# Mutating a nanobody against the minor capsid protein

The target is the minor capsid protein: MRIVELINFIKARVDGNYYANKFSIDGEGAEISVKLTGGFPTSKYTGLKRPSFQILVRGESRDGAGAEDKAFELYDALTNLSEVQVGESSIVQIRCNNSAPLYLGDDESDRPIYSLNFDCVERH

The starting nanobody, numbered sequentially along its chain: QLQLVESGGGLVQAGGSMRLSCAASGTIEKLRLGWHRQAPGKQRELVAKIYRRTPYYDDSVKGRFTISRDNTKNTVYLQMNSLKVEDTAVYYCAATDYRNNIKEYWGQGTQVTVSS

Every structure and every verdict on binding here comes from computation, not measurement.

## Round 1: Y to K at position 51, R to K at 53, Y to I at 98

The nanobody's Y51 and Y98 hydrogen-bond to target D76 and E73 respectively, while its R53 pairs with target E68 and D69. Can two lysines and an isoleucine take over?

The predicted loss is large, and the variant cannot be placed reliably. Losing both tyrosines probably hurts, though no single mutation can be blamed.

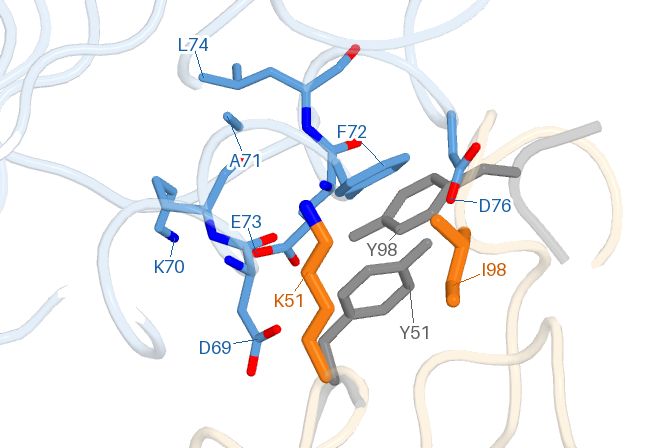
Y to I at 98 and Y to K at 51, overlaid on the earlier pose near target E73 and D76, with old side chains gray, new ones orange and target residues blue. Each close-up shows one of several predicted models, with close polar atoms joined by dashes; the discussion ignores those that don't recur across predictions.

## Round 2: Y to F at position 51, N to D at 101

The hydroxyl of Y51, in CDR2, bonds to target D76, and N101, in CDR3, bonds to the backbone of target S82. Will close chemical relatives do?

The pair is computed to be unfavorable and leaves the binding geometry uncertain. Phenylalanine lacks the hydroxyl and aspartate adds negative charge near an acidic surface, so either could be responsible.

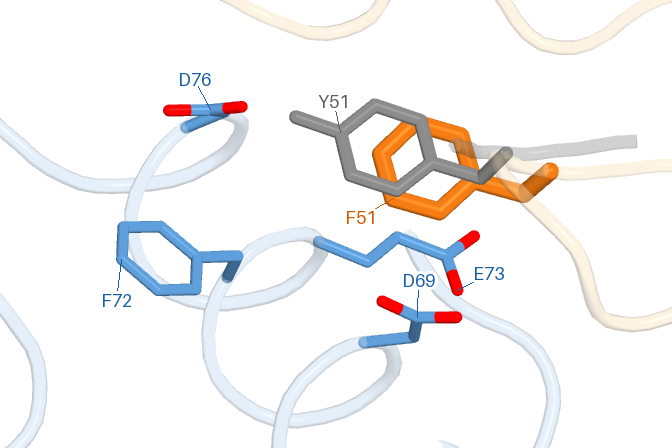
Y to F at 51, beside target F72, E73 and D76.

## Round 3: Y to H at position 51, Y to K at 98

Both tyrosines lie against target E73. Might histidine and lysine suit this acidic neighborhood?

They bring a large predicted loss, with no dependable placement. Polar or positive groups seem a poor substitute for the two tyrosine rings.

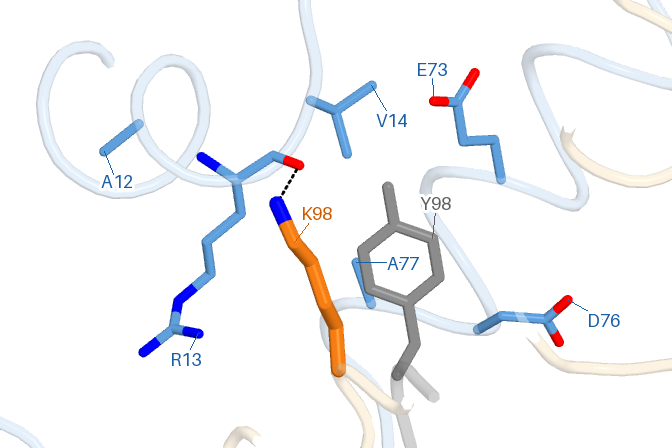
Y to K at 98, near target R13, E73 and D76.

## Round 4: L to N at position 31, R to G at 52, N to S at 100

The nanobody's L31 and N100 make no lasting contact, but R52 rests on target D69 and F72 and forms a salt bridge with D76. What follows when all three change?

The result is computed to be strongly unfavorable, and no clear complex emerges. Removing the side chain at 52 is the likeliest cause, though it is not isolated.

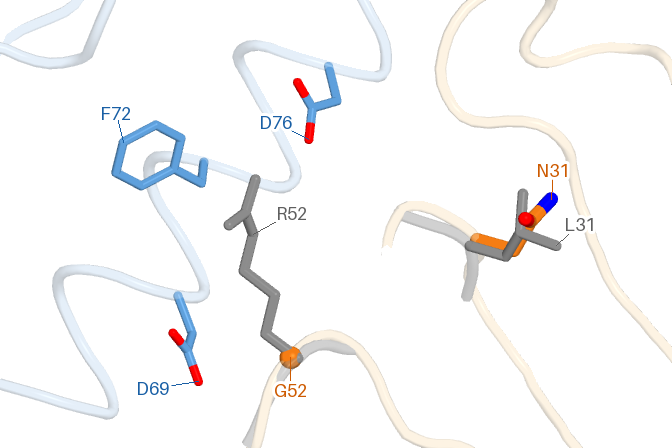
R to G at 52 and L to N at 31, overlaid on the earlier pose with target D69, F72 and D76.

## Round 5: R to S at position 52, Y to R at 56, Y to F at 98

The nanobody's R52 pairs with target D76, Y98 bonds to target E73, and Y56 has no regular partner. Does an arginine at 56 offset trimming the other two?

A large predicted loss suggests not, and the docking is uncertain. Serine probably lacks the reach needed at 52, and phenylalanine cannot make tyrosine's hydrogen bond.

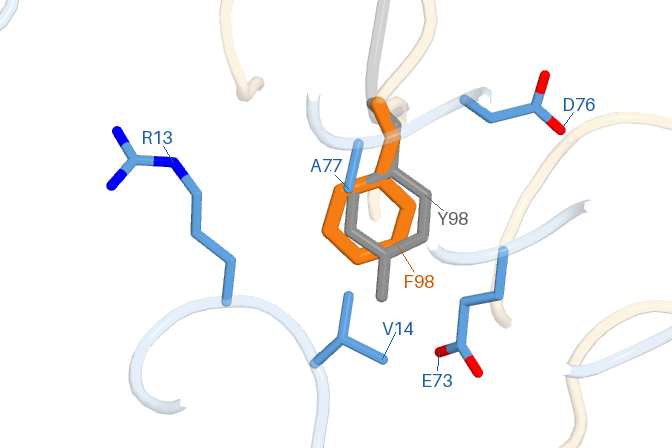
Y to F at 98, overlaid on the earlier pose near target E73, D76 and A77.

## Round 6: R to L at position 32, R to G at 99

R32, in CDR1, only grazes target R13 and E73, and R99, in CDR3, brushes target D76. What happens without these arginines?

The predicted gain is large, making this the best design so far. L32 hardly meets the target, but the G99 backbone bonds to target R13. The bond to target S82 passes from N101 to N100, and Y98 eases off target D76. Shedding two bulky, loosely engaged side chains may let CDR3 settle differently.

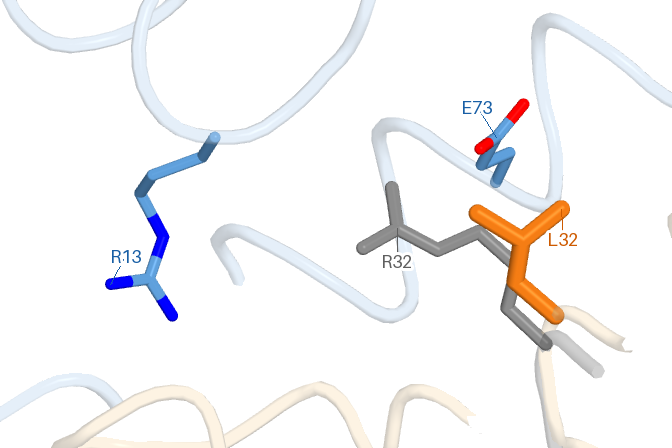
R to L at 32, with target R13 and E73.

## Round 7: R to Y at position 52, N to Y at 100

The nanobody's N100 now holds target S82, while R52 spans target D69, F72 and D76. Do tyrosines fit here?

Together they are computed to be highly unfavorable, with no trustworthy placement. Rigid rings may not follow the paths of the side chains they replace.

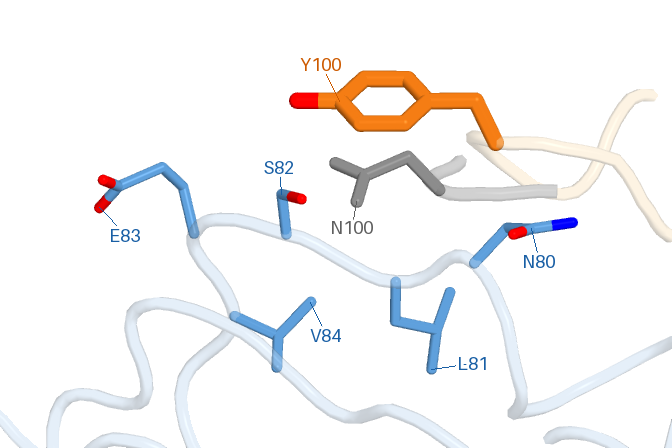
N to Y at 100, beside target N80, L81 and S82.

## Round 8: R to V at position 52

Can valine alone replace R52, which lies along target D69 and F72 and pairs with D76?

The mutation produces a large predicted loss. V52 only skims target D69, suggesting that a short, branched side chain cannot cover this stretch of helix.

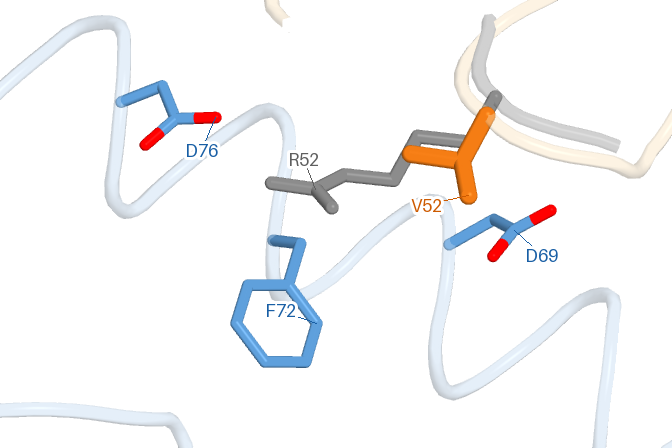
R to V at 52, with target D69, F72 and D76.

## Round 9: L to H at position 32, R to I at 53, G to E at 99

The nanobody's L32 lightly touches target E73, R53 forms salt bridges with target E68 and D69, and G99 bonds to target R13. How does this less positive variant fare?

It suffers a large predicted loss and has no well-defined binding position. Isoleucine cannot form salt bridges, and glutamate may restrict CDR3 or repel the target's acids.

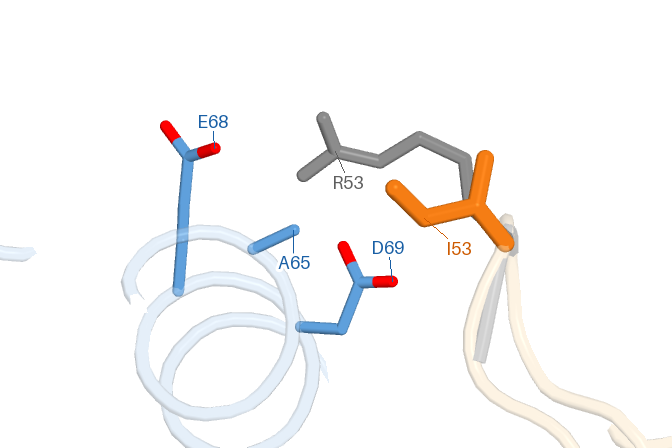
R to I at 53, overlaid on the earlier pose near target A65, E68 and D69.

## Round 10: G to R at position 99, N to R at 100, I to R at 102

In CDR3, G99 and I102 contact target R13, and N100 contacts target S82. What do three arginines do here?

The prediction is essentially unchanged, so they are not kept. R99 pairs with target D76, R102 bonds to the backbone of target R13, and R100 has no stable partner. New contacts may simply balance lost ones.

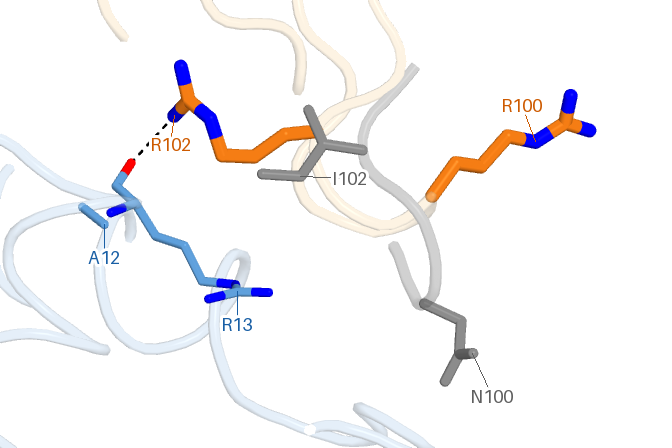
N to R at 100 and I to R at 102 near target A12 and R13, with the old binder overlaid on the new pose.

## Round 11: L to N at position 31, L to K at 32, R to M at 52

The nanobody's L31 has no steady partner, L32 grazes target E73, and R52 pairs with target D76. What comes of moving a positive charge from 52 to 32?

The combination is computed to be favorable and becomes the best design so far. K32 forms a salt bridge with target E73, despite the like charge of target K70 nearby. M52 still covers target D69 and F72, R53 adds a bond to the backbone of target A65, and N31 stays unengaged. The charge may be more useful at 32.

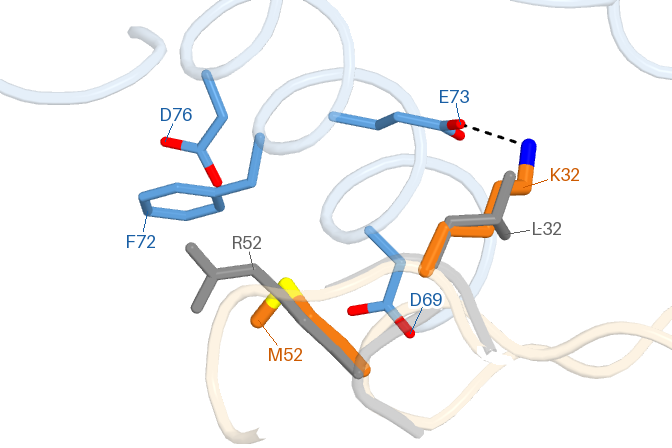
R to M at 52 and L to K at 32, with target D69, F72, E73 and D76.

## Round 12: M to R at position 52

M52 sits against target D69 and F72. Is it worth restoring arginine?

That gives a predicted loss, although R52 keeps those contacts and regains the salt bridge with target D76. The contacts do not explain this; perhaps pulling the charges out of water costs more than pairing them returns. Methionine stays.

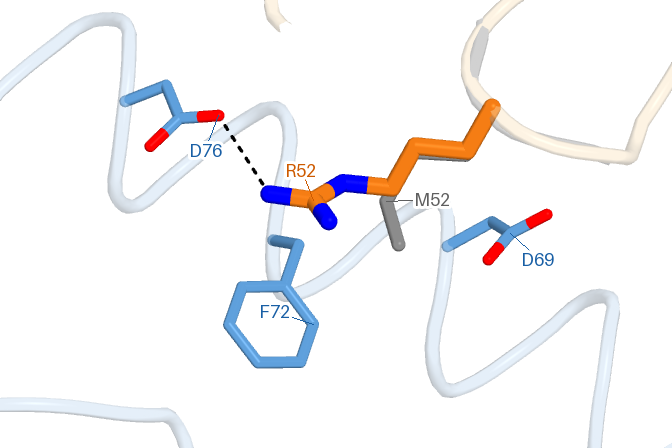
M to R at 52, beside target D69, F72 and D76.

## Round 13: D to Q at position 97

D97, in CDR3, has no consistent contact with the target. Can glutamine there matter?

It yields a predicted gain and joins the best design so far. Q97 has no steady partner either, so contacts offer no explanation. Removing a negative charge may ease the approach to an acidic surface.

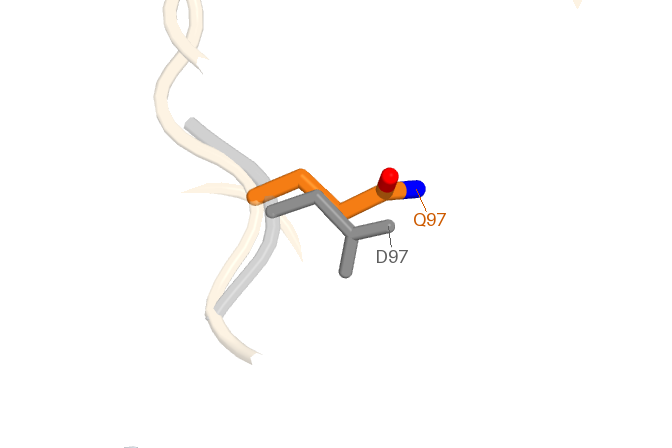
D to Q at 97, with no target residue close enough to draw.

## Round 14: Y to L at position 98, N to Q at 100

Y98 now nestles among target V14, E73, D76 and A77, bonding to E73 and the R13 backbone. N100 bonds to target S82. Can leucine and glutamine fill these roles?

They are computed to be strongly unfavorable. Q100 keeps the bond to target S82, whereas L98 merely leans on target E73 and D76, which points to the missing tyrosine as the likelier cause.

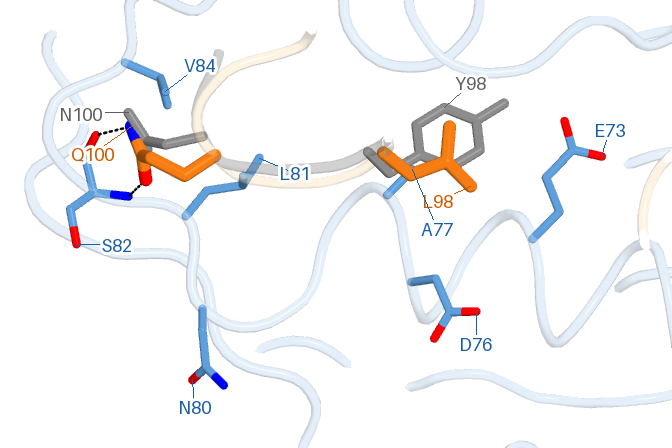
Y to L at 98 and N to Q at 100, with target E73, D76, L81 and S82.

## Round 15: Y to R at position 98

Y98 links target E73 to the backbone of target R13. Could arginine, with a charge complementing E73, do the job?

The predicted loss is large. R98 reaches both partners but gives up target V14 and D76, and M52 slips off target F72. The ring's shape apparently matters more than a salt bridge.

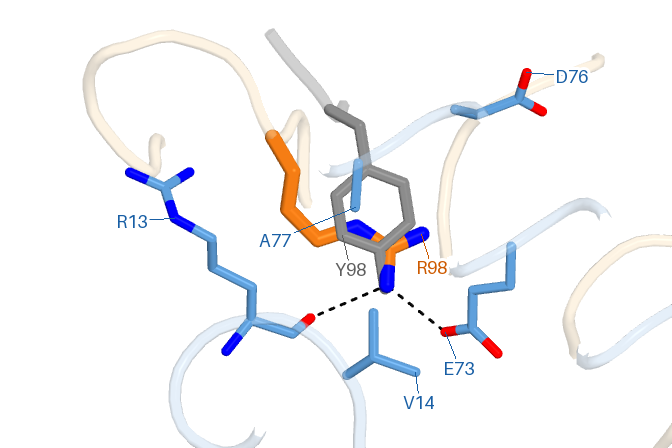
Y to R at 98, among target R13, V14, E73 and D76.

## Round 16: K to N at position 49, M to K at 52, I to Q at 102

The nanobody's K49 pairs with target D15, M52 covers target D69 and F72, and I102 rests on target R13. How do these polar replacements compare?

The set is computed to be unfavorable. N49 keeps only a hydrogen bond to target D15, K52 loses target F72, and Q102 scarcely reaches target R13. R53 also loosens, and new contacts from K32 and Y56 apparently fail to compensate.

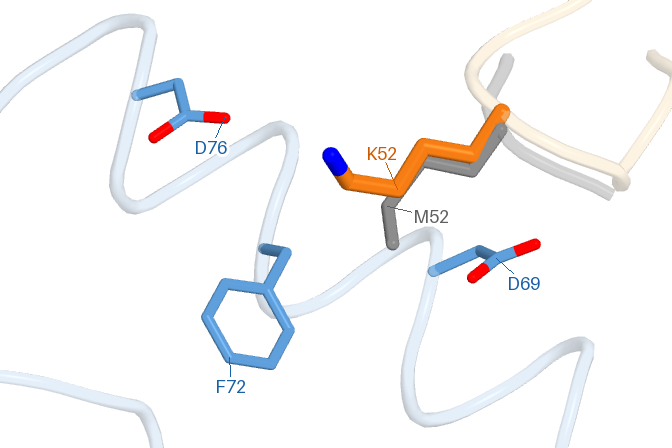
M to K at 52, near target D69, F72 and D76.

## Round 17: N to Y at position 100

N100 lies against target S82 and bonds to its backbone. What does tyrosine do here on its own?

It causes a large predicted loss. Y100 meets target N80 instead, while G99 loses its bond to target R13 and M52 leaves target F72. Since round 10 tolerates losing the S82 contact, the ring probably does additional harm by displacing the loop.

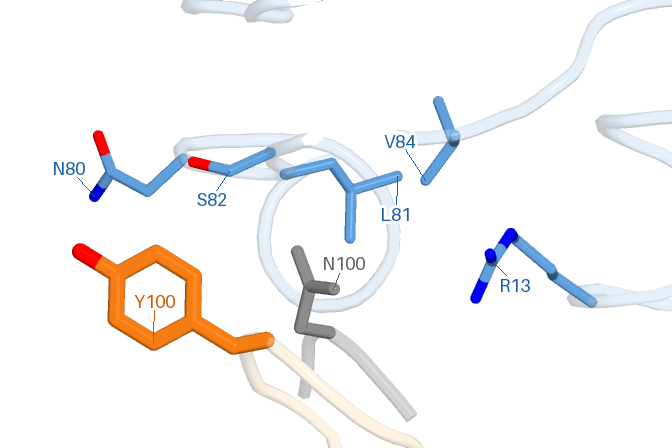
N to Y at 100, with target R13, N80 and S82.

## Round 18: K to Y at position 32, R to K at 53, Y to I at 98

K32 now pairs with target D15 and E73, R53 pairs with target E68 and D69, and Y98 bonds to target R13 and E73. Can the interface absorb all three mutations?

The variant is computed to be very unfavorable and cannot be docked with confidence. This fits the other losses at 98, though each mutation may contribute.

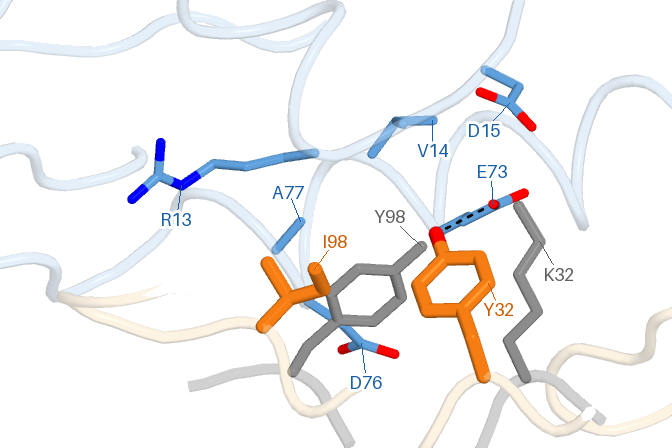
Y to I at 98 and K to Y at 32, near target R13, D15 and E73.

## What this target wants from a binder

The best design overall comes from round 13. It carries N31, K32, M52, Q97 and G99, with a confidently modelled interface and a large predicted gain over the start.

Its sequence is: QLQLVESGGGLVQAGGSMRLSCAASGTIEKNKLGWHRQAPGKQRELVAKIYMRTPYYDDSVKGRFTISRDNTKNTVYLQMNSLKVEDTAVYYCAATQYGNNIKEYWGQGTQVTVSS

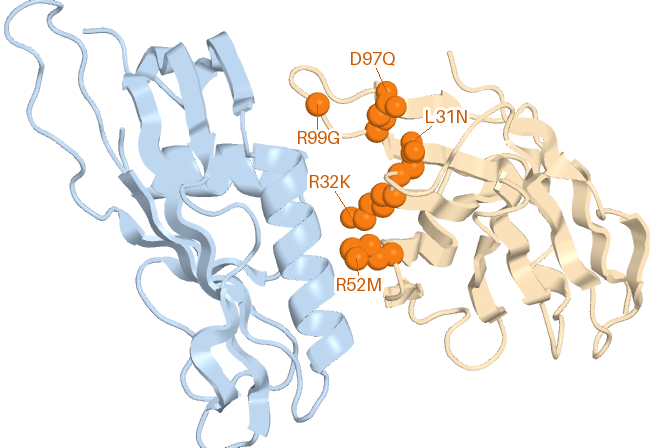
The final complex, with the target pale blue, the nanobody pale orange and side chains that differ from the start as orange spheres.

The predictions favor a binder that covers the target's acidic helix from A65 to A77 while reaching its R13, D15 and S82. Single mutations give the clearest guidance for the nanobody: tyrosine at 98, a long, flexible side chain at 52, preferably methionine, asparagine over tyrosine at 100, and glutamine over aspartate at 97.

Combined mutations and modelled contacts give softer support for K32, K49 and R53 opposite the target's acids, Y51 bonding to target D76, and G99 and I102 beside target R13. The nanobody's T54 bonds to target D69 but is never varied.

The predictions argue against shortening the side chain at 52, replacing the tyrosine at 98 or putting one at 100. They also caution against adding positive charge simply because the site is acidic: at both 52 and 98, arginine makes a salt bridge yet fares worse than a well-fitting neutral residue.